# Fitting an antibody to holo-[acyl-carrier-protein] synthase

A lysine on a helix marked this site on holo-[acyl-carrier-protein] synthase from unclassified Bacillota. Nearby, strands presented a methionine and a tyrosine. The binder was an antibody Fv. All structures and effects on binding were computed, and none was measured.

Target: MIGVDIIKISRVYNLQDDFPERILSSDEYKRYLSFEDEENKARFLATRWASKEAYVKASGNKTIDFRKISVMSDESGRPHLYVNGKECGEVSLSHDGYAIAVVLIKE

Starting antibody: VH: EVQLQESGPSLVKPSQTLSLTCSVTGDSIDRNSLSWIRKFPGNKLEYMGYINLPGNKYYHPSLKSRISITRDTSKNQHYLQLSSVTTEDTATYYCANPNLEYWGEGTLVTVSA VL: DIVLTQSPATLSVTPGDSVSLSCRASQSVRLLLHWYQQKSHESPRLLIKYANKLASGIPSRFSGSGSGTDFTLSINSVETEDFGMYFCQQSLKNPYTFGGGTKLEIK

Predicted structure:
Amino acid sequence: MIGVDIIKISRVYNLQDDFPERILSSDEYKRYLSFEDEENKARFLATRWASKEAYVKASGNKTIDFRKISVMSDESGRPHLYVNGKECGEVSLSHDGYAIAVVLIKE
Amino acid sequence: EVQLQESGPSLVKPSQTLSLTCSVTGDSIDRNSLSWIRKFPGNKLEYMGYINLPGNKYYHPSLKSRISITRDTSKNQHYLQLSSVTTEDTATYYCANPNLEYWGEGTLVTVSA
Amino acid sequence: DIVLTQSPATLSVTPGDSVSLSCRASQSVRLLLHWYQQKSHESPRLLIKYANKLASGIPSRFSGSGSGTDFTLSINSVETEDFGMYFCQQSLKNPYTFGGGTKLEIK
């Protein structure tokens, strides 16, 4: 099952101040706050948001708490998707004014 | 909710390797990622290092040549090894989740001849 | 390393007093400053995360403020259960570091 989502990065500037905490896992939130540059913060938030939406489309799990999903990069910079601490499927991210995420869940 | 418990020897001789296990129970995103912290006599806390979800590791620079942090996700266990210990490594050792929100009970390790 | 300097080293108070504990960072940690309580023979307990966010299960008499380099933990109307050690901790830059602690003791 494949899910895809696209989010205009500029949308994150209009969200409520607590939105990142409501959707980011604890380790994502720490990473998010570590960025000094607002553009990098916006891109990080948008890509993780798109990833979690793409996961919902791929998995059909419409009730999952987004904070239980963590998208973290390994040492090579490749992103990995974790649900409740367990790696789930594959994820790929790209951005250019928009954030796009693709999630593949193998059967 | 996550529960953490350190286990291992309480006495280690100088030059030996200190080996600790952290057993993790509970249903949490933090089950497979962990930090190690130690508290020296005199109330000084030192962040030793971590292993994160992808398996990336960070080690405190002062420990880098002597420390190993590993895990066995099938057993829900994390391991700390600190080689070539001296009396200066006497401390209470804690495991904690990455955000240091949940801590184990801690285990005192004394390095003494 | 980022040095966290806590003051005072010891604070003697009577239950019911309101108190403030200081943590100063040697360089900006922005909002990535956290407060812990540690009582005798116990593990550290998270009180305040990200400078001013109350951790789950922590009484509302605790609060945090500050950003950058100067941070304060406040306890409104100290209770007998509040005596013990208090540590600040930064998570902006590795190695993460702790302050030297403030001992809150009964007068």

Numbering runs sequentially along each chain, without an antibody scheme. Antibody residues are marked heavy or light, and all others belong to the target.

Initially, the light chain met Glu21 and the stretch from Tyr29 to Glu36. Heavy CDR-H2 lay over Met72 to Glu75 and Tyr82, while CDR-H3 reached the lysine, Lys30.

## The Lys30 helix and its surroundings

Round 1 combined heavy P98I with light S91A and L92I, which did essentially nothing to predicted binding relative to the start. Heavy residue 98 lost its backbone hydrogen bond to Lys30, and light residue 92 left Ser34. New hydrogen bonds, from heavy Asn99 to Ser26 and Asp27 and from light Tyr96 to Lys30, may have compensated. The starting design was retained.

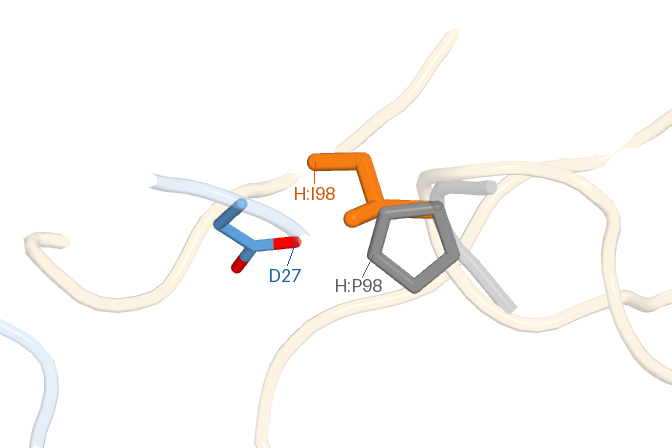
Heavy P98I near Asp27, with the old side chain gray, the new one orange and the target blue. Here and below, any dashes link polar atoms that lie close in one sampled model; the text counts only contacts that most of the models share.

In round 2, one would expect heavy N32V and L53I with light Y96V to bind far more weakly than the start. Valine could not reproduce heavy Asn32's hydrogen bond to the Gly85 backbone, and light Val96 lost a faint contact with Lys30. The antibody shifted, bringing heavy Ile53 against Asp27 and parting heavy Asn56 from Asp74 and its bond to Glu75.

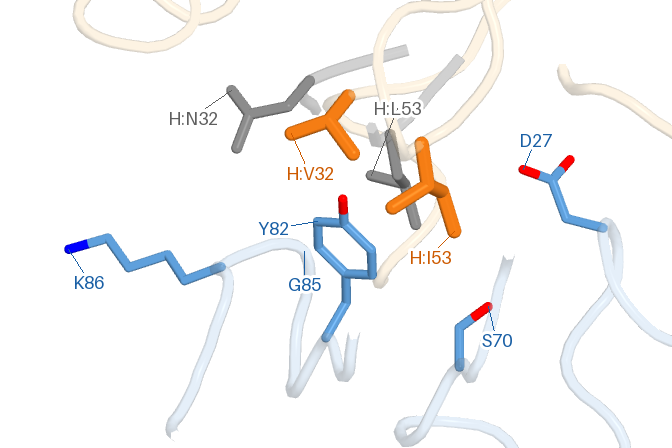
Heavy L53I and N32V with Asp27, Tyr82 and Gly85.

Round 3, light S91D, read as a probable gain in affinity and became the best design so far. The CDR-L3 serine had only grazed Lys30, whereas aspartate rested against it in a salt bridge. Light Tyr96 also hydrogen-bonded to the lysine, while heavy Pro98 let go. An acid plausibly suited this positively charged spot.

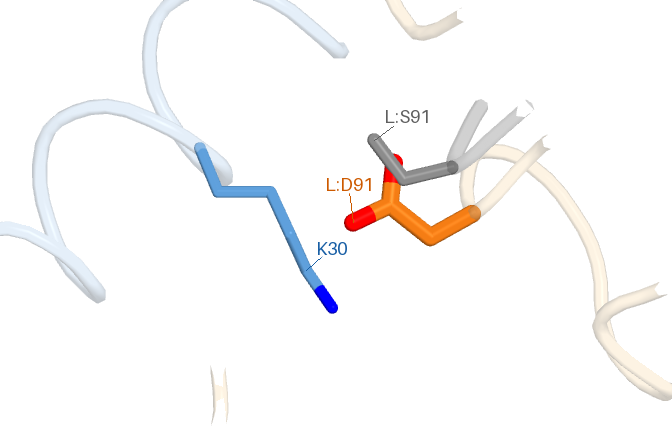
Light S91D beside Lys30.

In round 4, heavy R31D and N56Y with light R30W sharply reduced predicted binding relative to the best design so far. Heavy Asn56 had hydrogen-bonded to the Ser73 and Glu75 backbones, light Arg30 had engaged Ser34 and Glu36, and heavy Arg31 had sat near the like-charged Lys86. The variant could not be placed reliably, so its contacts were unknown.

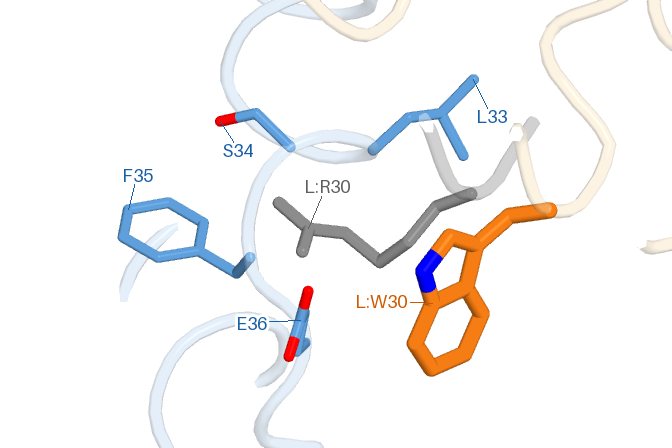
Light R30W with Leu33, Ser34, Phe35 and Glu36.

One would expect round 5's light D91A to bind more weakly than the best design so far. Alanine gave up both the packing and the salt bridge with Lys30, and new heavy-chain contacts with Ser26 and Asp27 apparently did not compensate. The aspartate stayed.

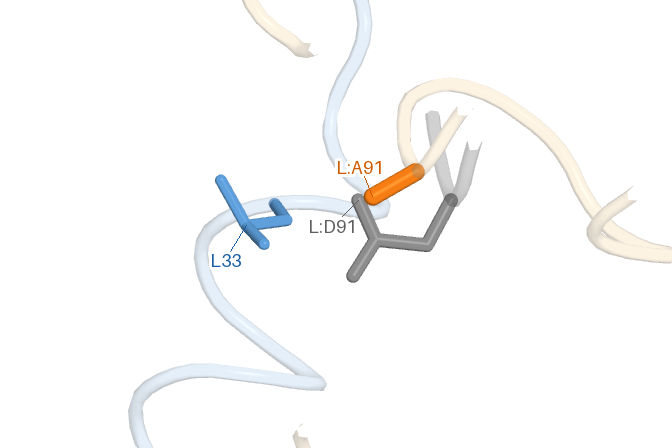
Light D91A near Leu33, with the old antibody laid onto the new pose.

## The first loops of both chains

Round 6, heavy S28E, I29M and L34A, looked like a probable gain in affinity, and all three changes were carried forward. Heavy Met29 lay against both Lys68 and Asn84, where isoleucine in the preceding design had reached only Lys68. Heavy residue 28 still just brushed Asn84 and Gly85, and heavy residue 34 stayed out of contact. Methionine's flexible reach may have helped, but it was not tested alone. Light Asp91 meanwhile traded its salt bridge for a backbone hydrogen bond to Lys30.

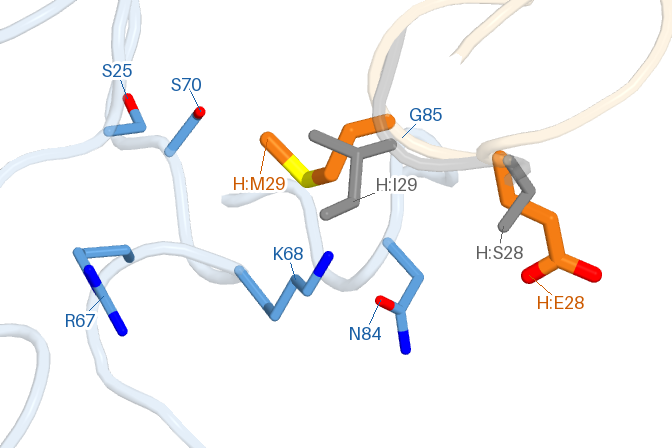
Heavy I29M and S28E with Lys68, Asn84 and Gly85.

In round 7, heavy N32D with light R30K and Y96R reduced modelled binding. Heavy Asp32, lacking the amide donor, lost the bond to Gly85. Light Arg96 put a positive charge beside the target's Lys30, where tyrosine had offered a hydrogen bond. Either might have outweighed the new light-chain lysine's bonds to the Ser34 and Phe35 backbones and its salt bridge with Glu36.

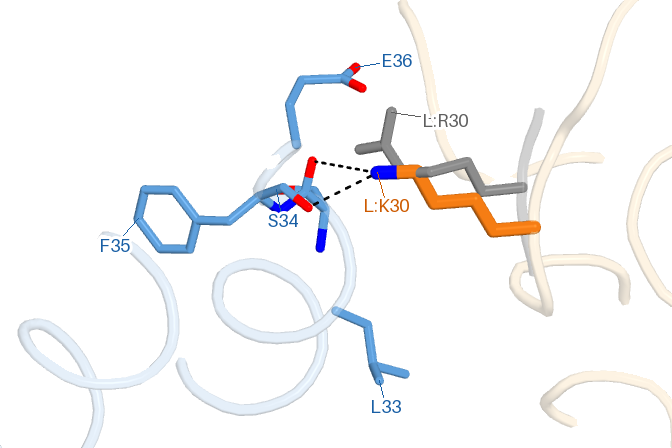
Light R30K with Ser34, Phe35 and Glu36.

Round 8's light L32Q was expected to bind more weakly than the best design so far. Leucine had covered Lys30 and Leu33, but glutamine kept only Leu33. A lysine's stem is hydrocarbon, which probably favored the nonpolar neighbor. The light Asp91 salt bridge returned without rescuing the design.

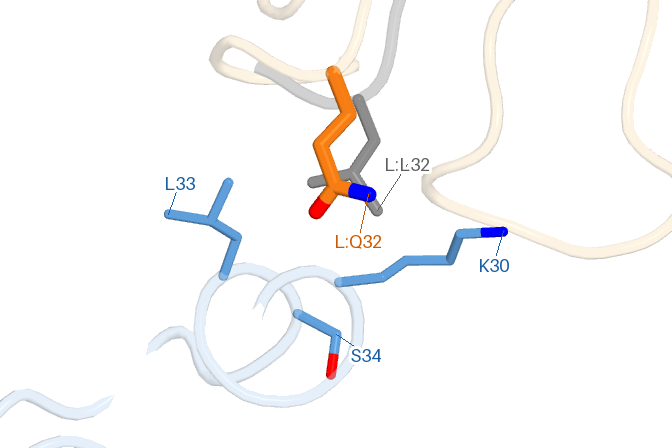
Light L32Q with Lys30, Leu33 and Ser34.

The reading for round 9, heavy D30H, was a probable gain in affinity, and the change was kept. Neither side chain held a lasting contact with the target, so direct contacts did not explain it. Elsewhere, heavy Asn52 and Leu53 settled against Met72, and heavy Asn99 hydrogen-bonded to the Ser26 backbone, suggesting an indirect effect.

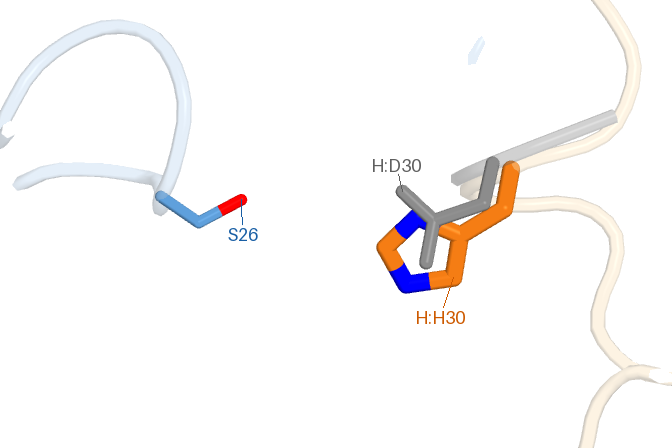
Heavy D30H near Ser26.

## The strand patch and the helix face

In round 10, heavy P54E with light Y50W and Y96L greatly reduced predicted binding. Heavy Pro54 had nestled among Met72, Ser73, Asp74 and Tyr82. Light Tyr50 had covered Tyr29, Lys30 and Leu33, and light Tyr96 had bonded to Lys30. With both patches altered, no trustworthy arrangement emerged, and no single change could be blamed.

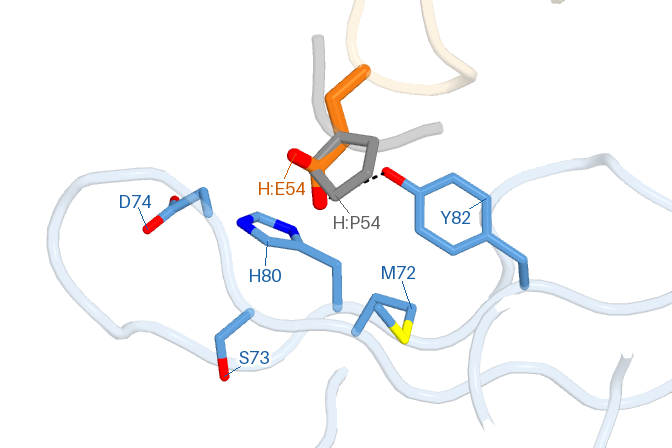
Heavy P54E with Met72, Ser73, Asp74 and Tyr82.

For round 11's light Y96K, one would expect weaker binding than the best design so far. The tyrosine's hydrogen bond to Lys30 disappeared, the new lysine found no stable partner, and light Leu32 also lost Lys30. As with arginine earlier, a positive side chain seemed a poor neighbor for the target's lysine.

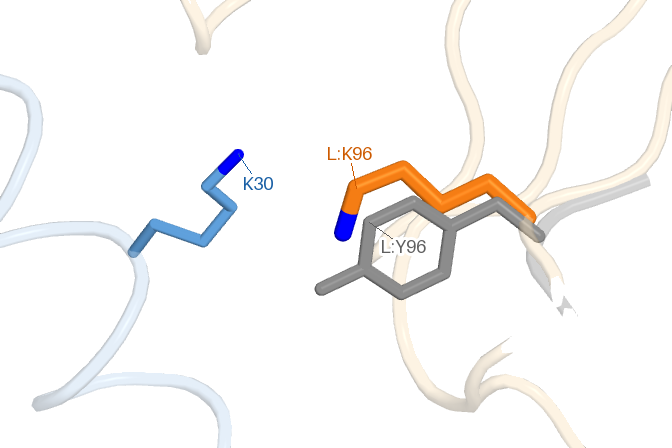
Light Y96K beside Lys30.

Round 12, heavy L53E with light K53R and D91S, read as a probable large loss in affinity. Heavy Leu53 had covered Met72, Tyr82 and Gly85. Glutamate kept Tyr82 and bonded to Ser70, but brought its negative charge close to Asp27. Light Ser91 lost Lys30, while light Arg53 preserved the Glu21 salt bridge and added a bond to Tyr29. Repulsion and the lost lysine contact were both plausible causes.

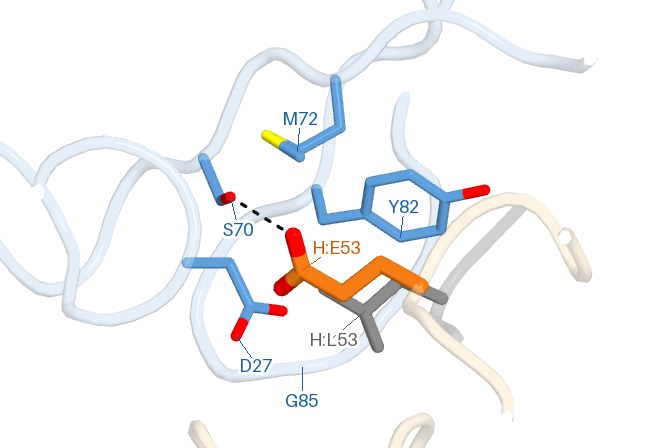
Heavy L53E with Asp27, Ser70, Met72 and Tyr82.

What round 13's heavy N32E, L53T and N99H did to computed binding was reduce it steeply. Heavy Glu32 exchanged the Gly85 bond for a salt bridge with Lys86, and heavy His99 bonded to Asp27 instead of Ser26. Heavy Thr53 retained only Tyr82, and heavy Asn52 and Pro54 also left Met72. New polar pairs apparently could not replace that packing.

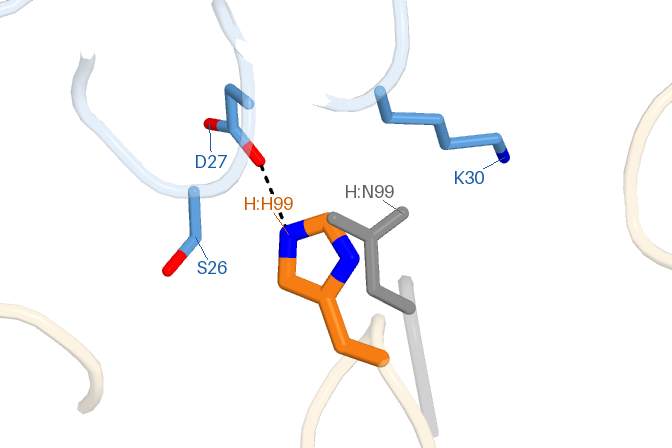
Heavy N99H with Ser26, Asp27 and Lys30.

In round 14, light R30D, L32Q and Y50N together were expected to bind far more weakly than the best design so far. Light Asp30 lost Ser34 and Glu36, perhaps repelled by the latter. Light Gln32 again missed Lys30, and the small light Asn50 only skimmed Tyr29 and Leu33, where an aromatic ring had lain across the helix.

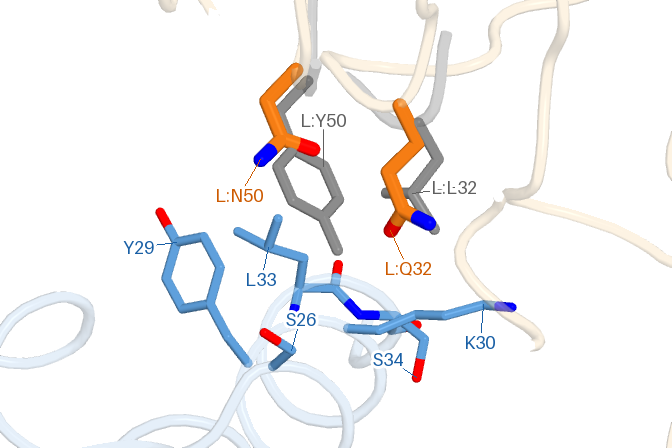
Light L32Q and Y50N with Tyr29, Lys30 and Leu33.

Round 15, heavy L53I, N56G and E101K, pointed to a probable large loss in affinity. Heavy Gly56 had no side chain to bond to the Ser73 and Glu75 backbones. Heavy Ile53 kept Tyr82 and Gly85 but lost Met72, as did its loop neighbors. Heavy residue 101 gave up only a marginal contact with Ser26, so the loosened CDR-H2 seemed the likelier cause.

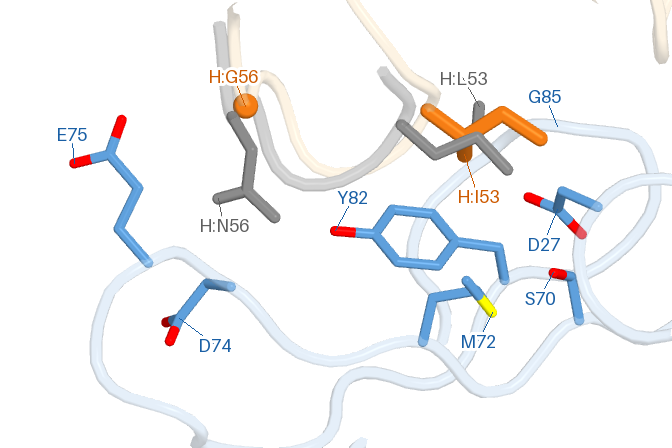
Heavy L53I and N56G with Met72, Glu75, Tyr82 and Gly85.

In round 16, heavy P54R greatly reduced predicted binding. Proline had fitted against Met72, Ser73, Asp74 and Tyr82, whereas the arginine variant yielded no dependable placement. The compact ring may both fill this spot and shape the loop, jobs ill suited to long, charged arginine or the earlier glutamate.

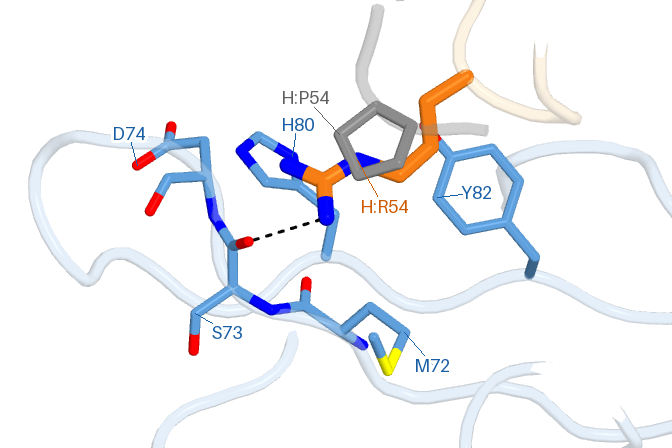
Heavy P54R with Met72, Ser73, Asp74 and Tyr82.

## The whole interface

The best design overall came from round 9. It carried light S91D and heavy S28E, I29M, D30H and L34A, and was predicted to bind far better than the start, with a confidently modelled interface.

Final antibody: VH: EVQLQESGPSLVKPSQTLSLTCSVTGDEMHRNSASWIRKFPGNKLEYMGYINLPGNKYYHPSLKSRISITRDTSKNQHYLQLSSVTTEDTATYYCANPNLEYWGEGTLVTVSA VL: DIVLTQSPATLSVTPGDSVSLSCRASQSVRLLLHWYQQKSHESPRLLIKYANKLASGIPSRFSGSGSGTDFTLSINSVETEDFGMYFCQQDLKNPYTFGGGTKLEIK

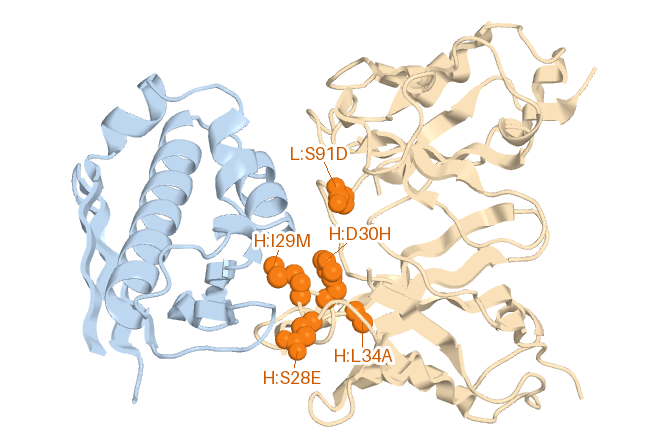
The final complex, with the target pale blue, the antibody pale orange and the changed side chains as orange spheres.

On the helix, the predictions favored surrounding Lys30 with an acid at light 91, a hydrogen-bonding tyrosine at light 96 and a nonpolar leucine at light 32. Single changes supported each, although the acid did not always form a salt bridge. On the strands, they favored compact proline at heavy 54. Histidine at heavy 30 helped without a clear contact.

Evidence from combined changes was less direct. It favored heavy Leu53 against Met72 and Tyr82, heavy Met29 against Lys68 and Asn84, and amides at heavy 32, 56 and 99 to bond to the target's backbone. It also favored light Tyr50 across the helix and light Arg30 near Ser34 and Glu36, while light Lys53 remained paired with Glu21.

The predictions disfavored positive charge at light 96, long charged side chains at heavy 54, and combinations that put an acid at heavy 53 or pulled CDR-H2 away from Met72, even when new salt bridges appeared.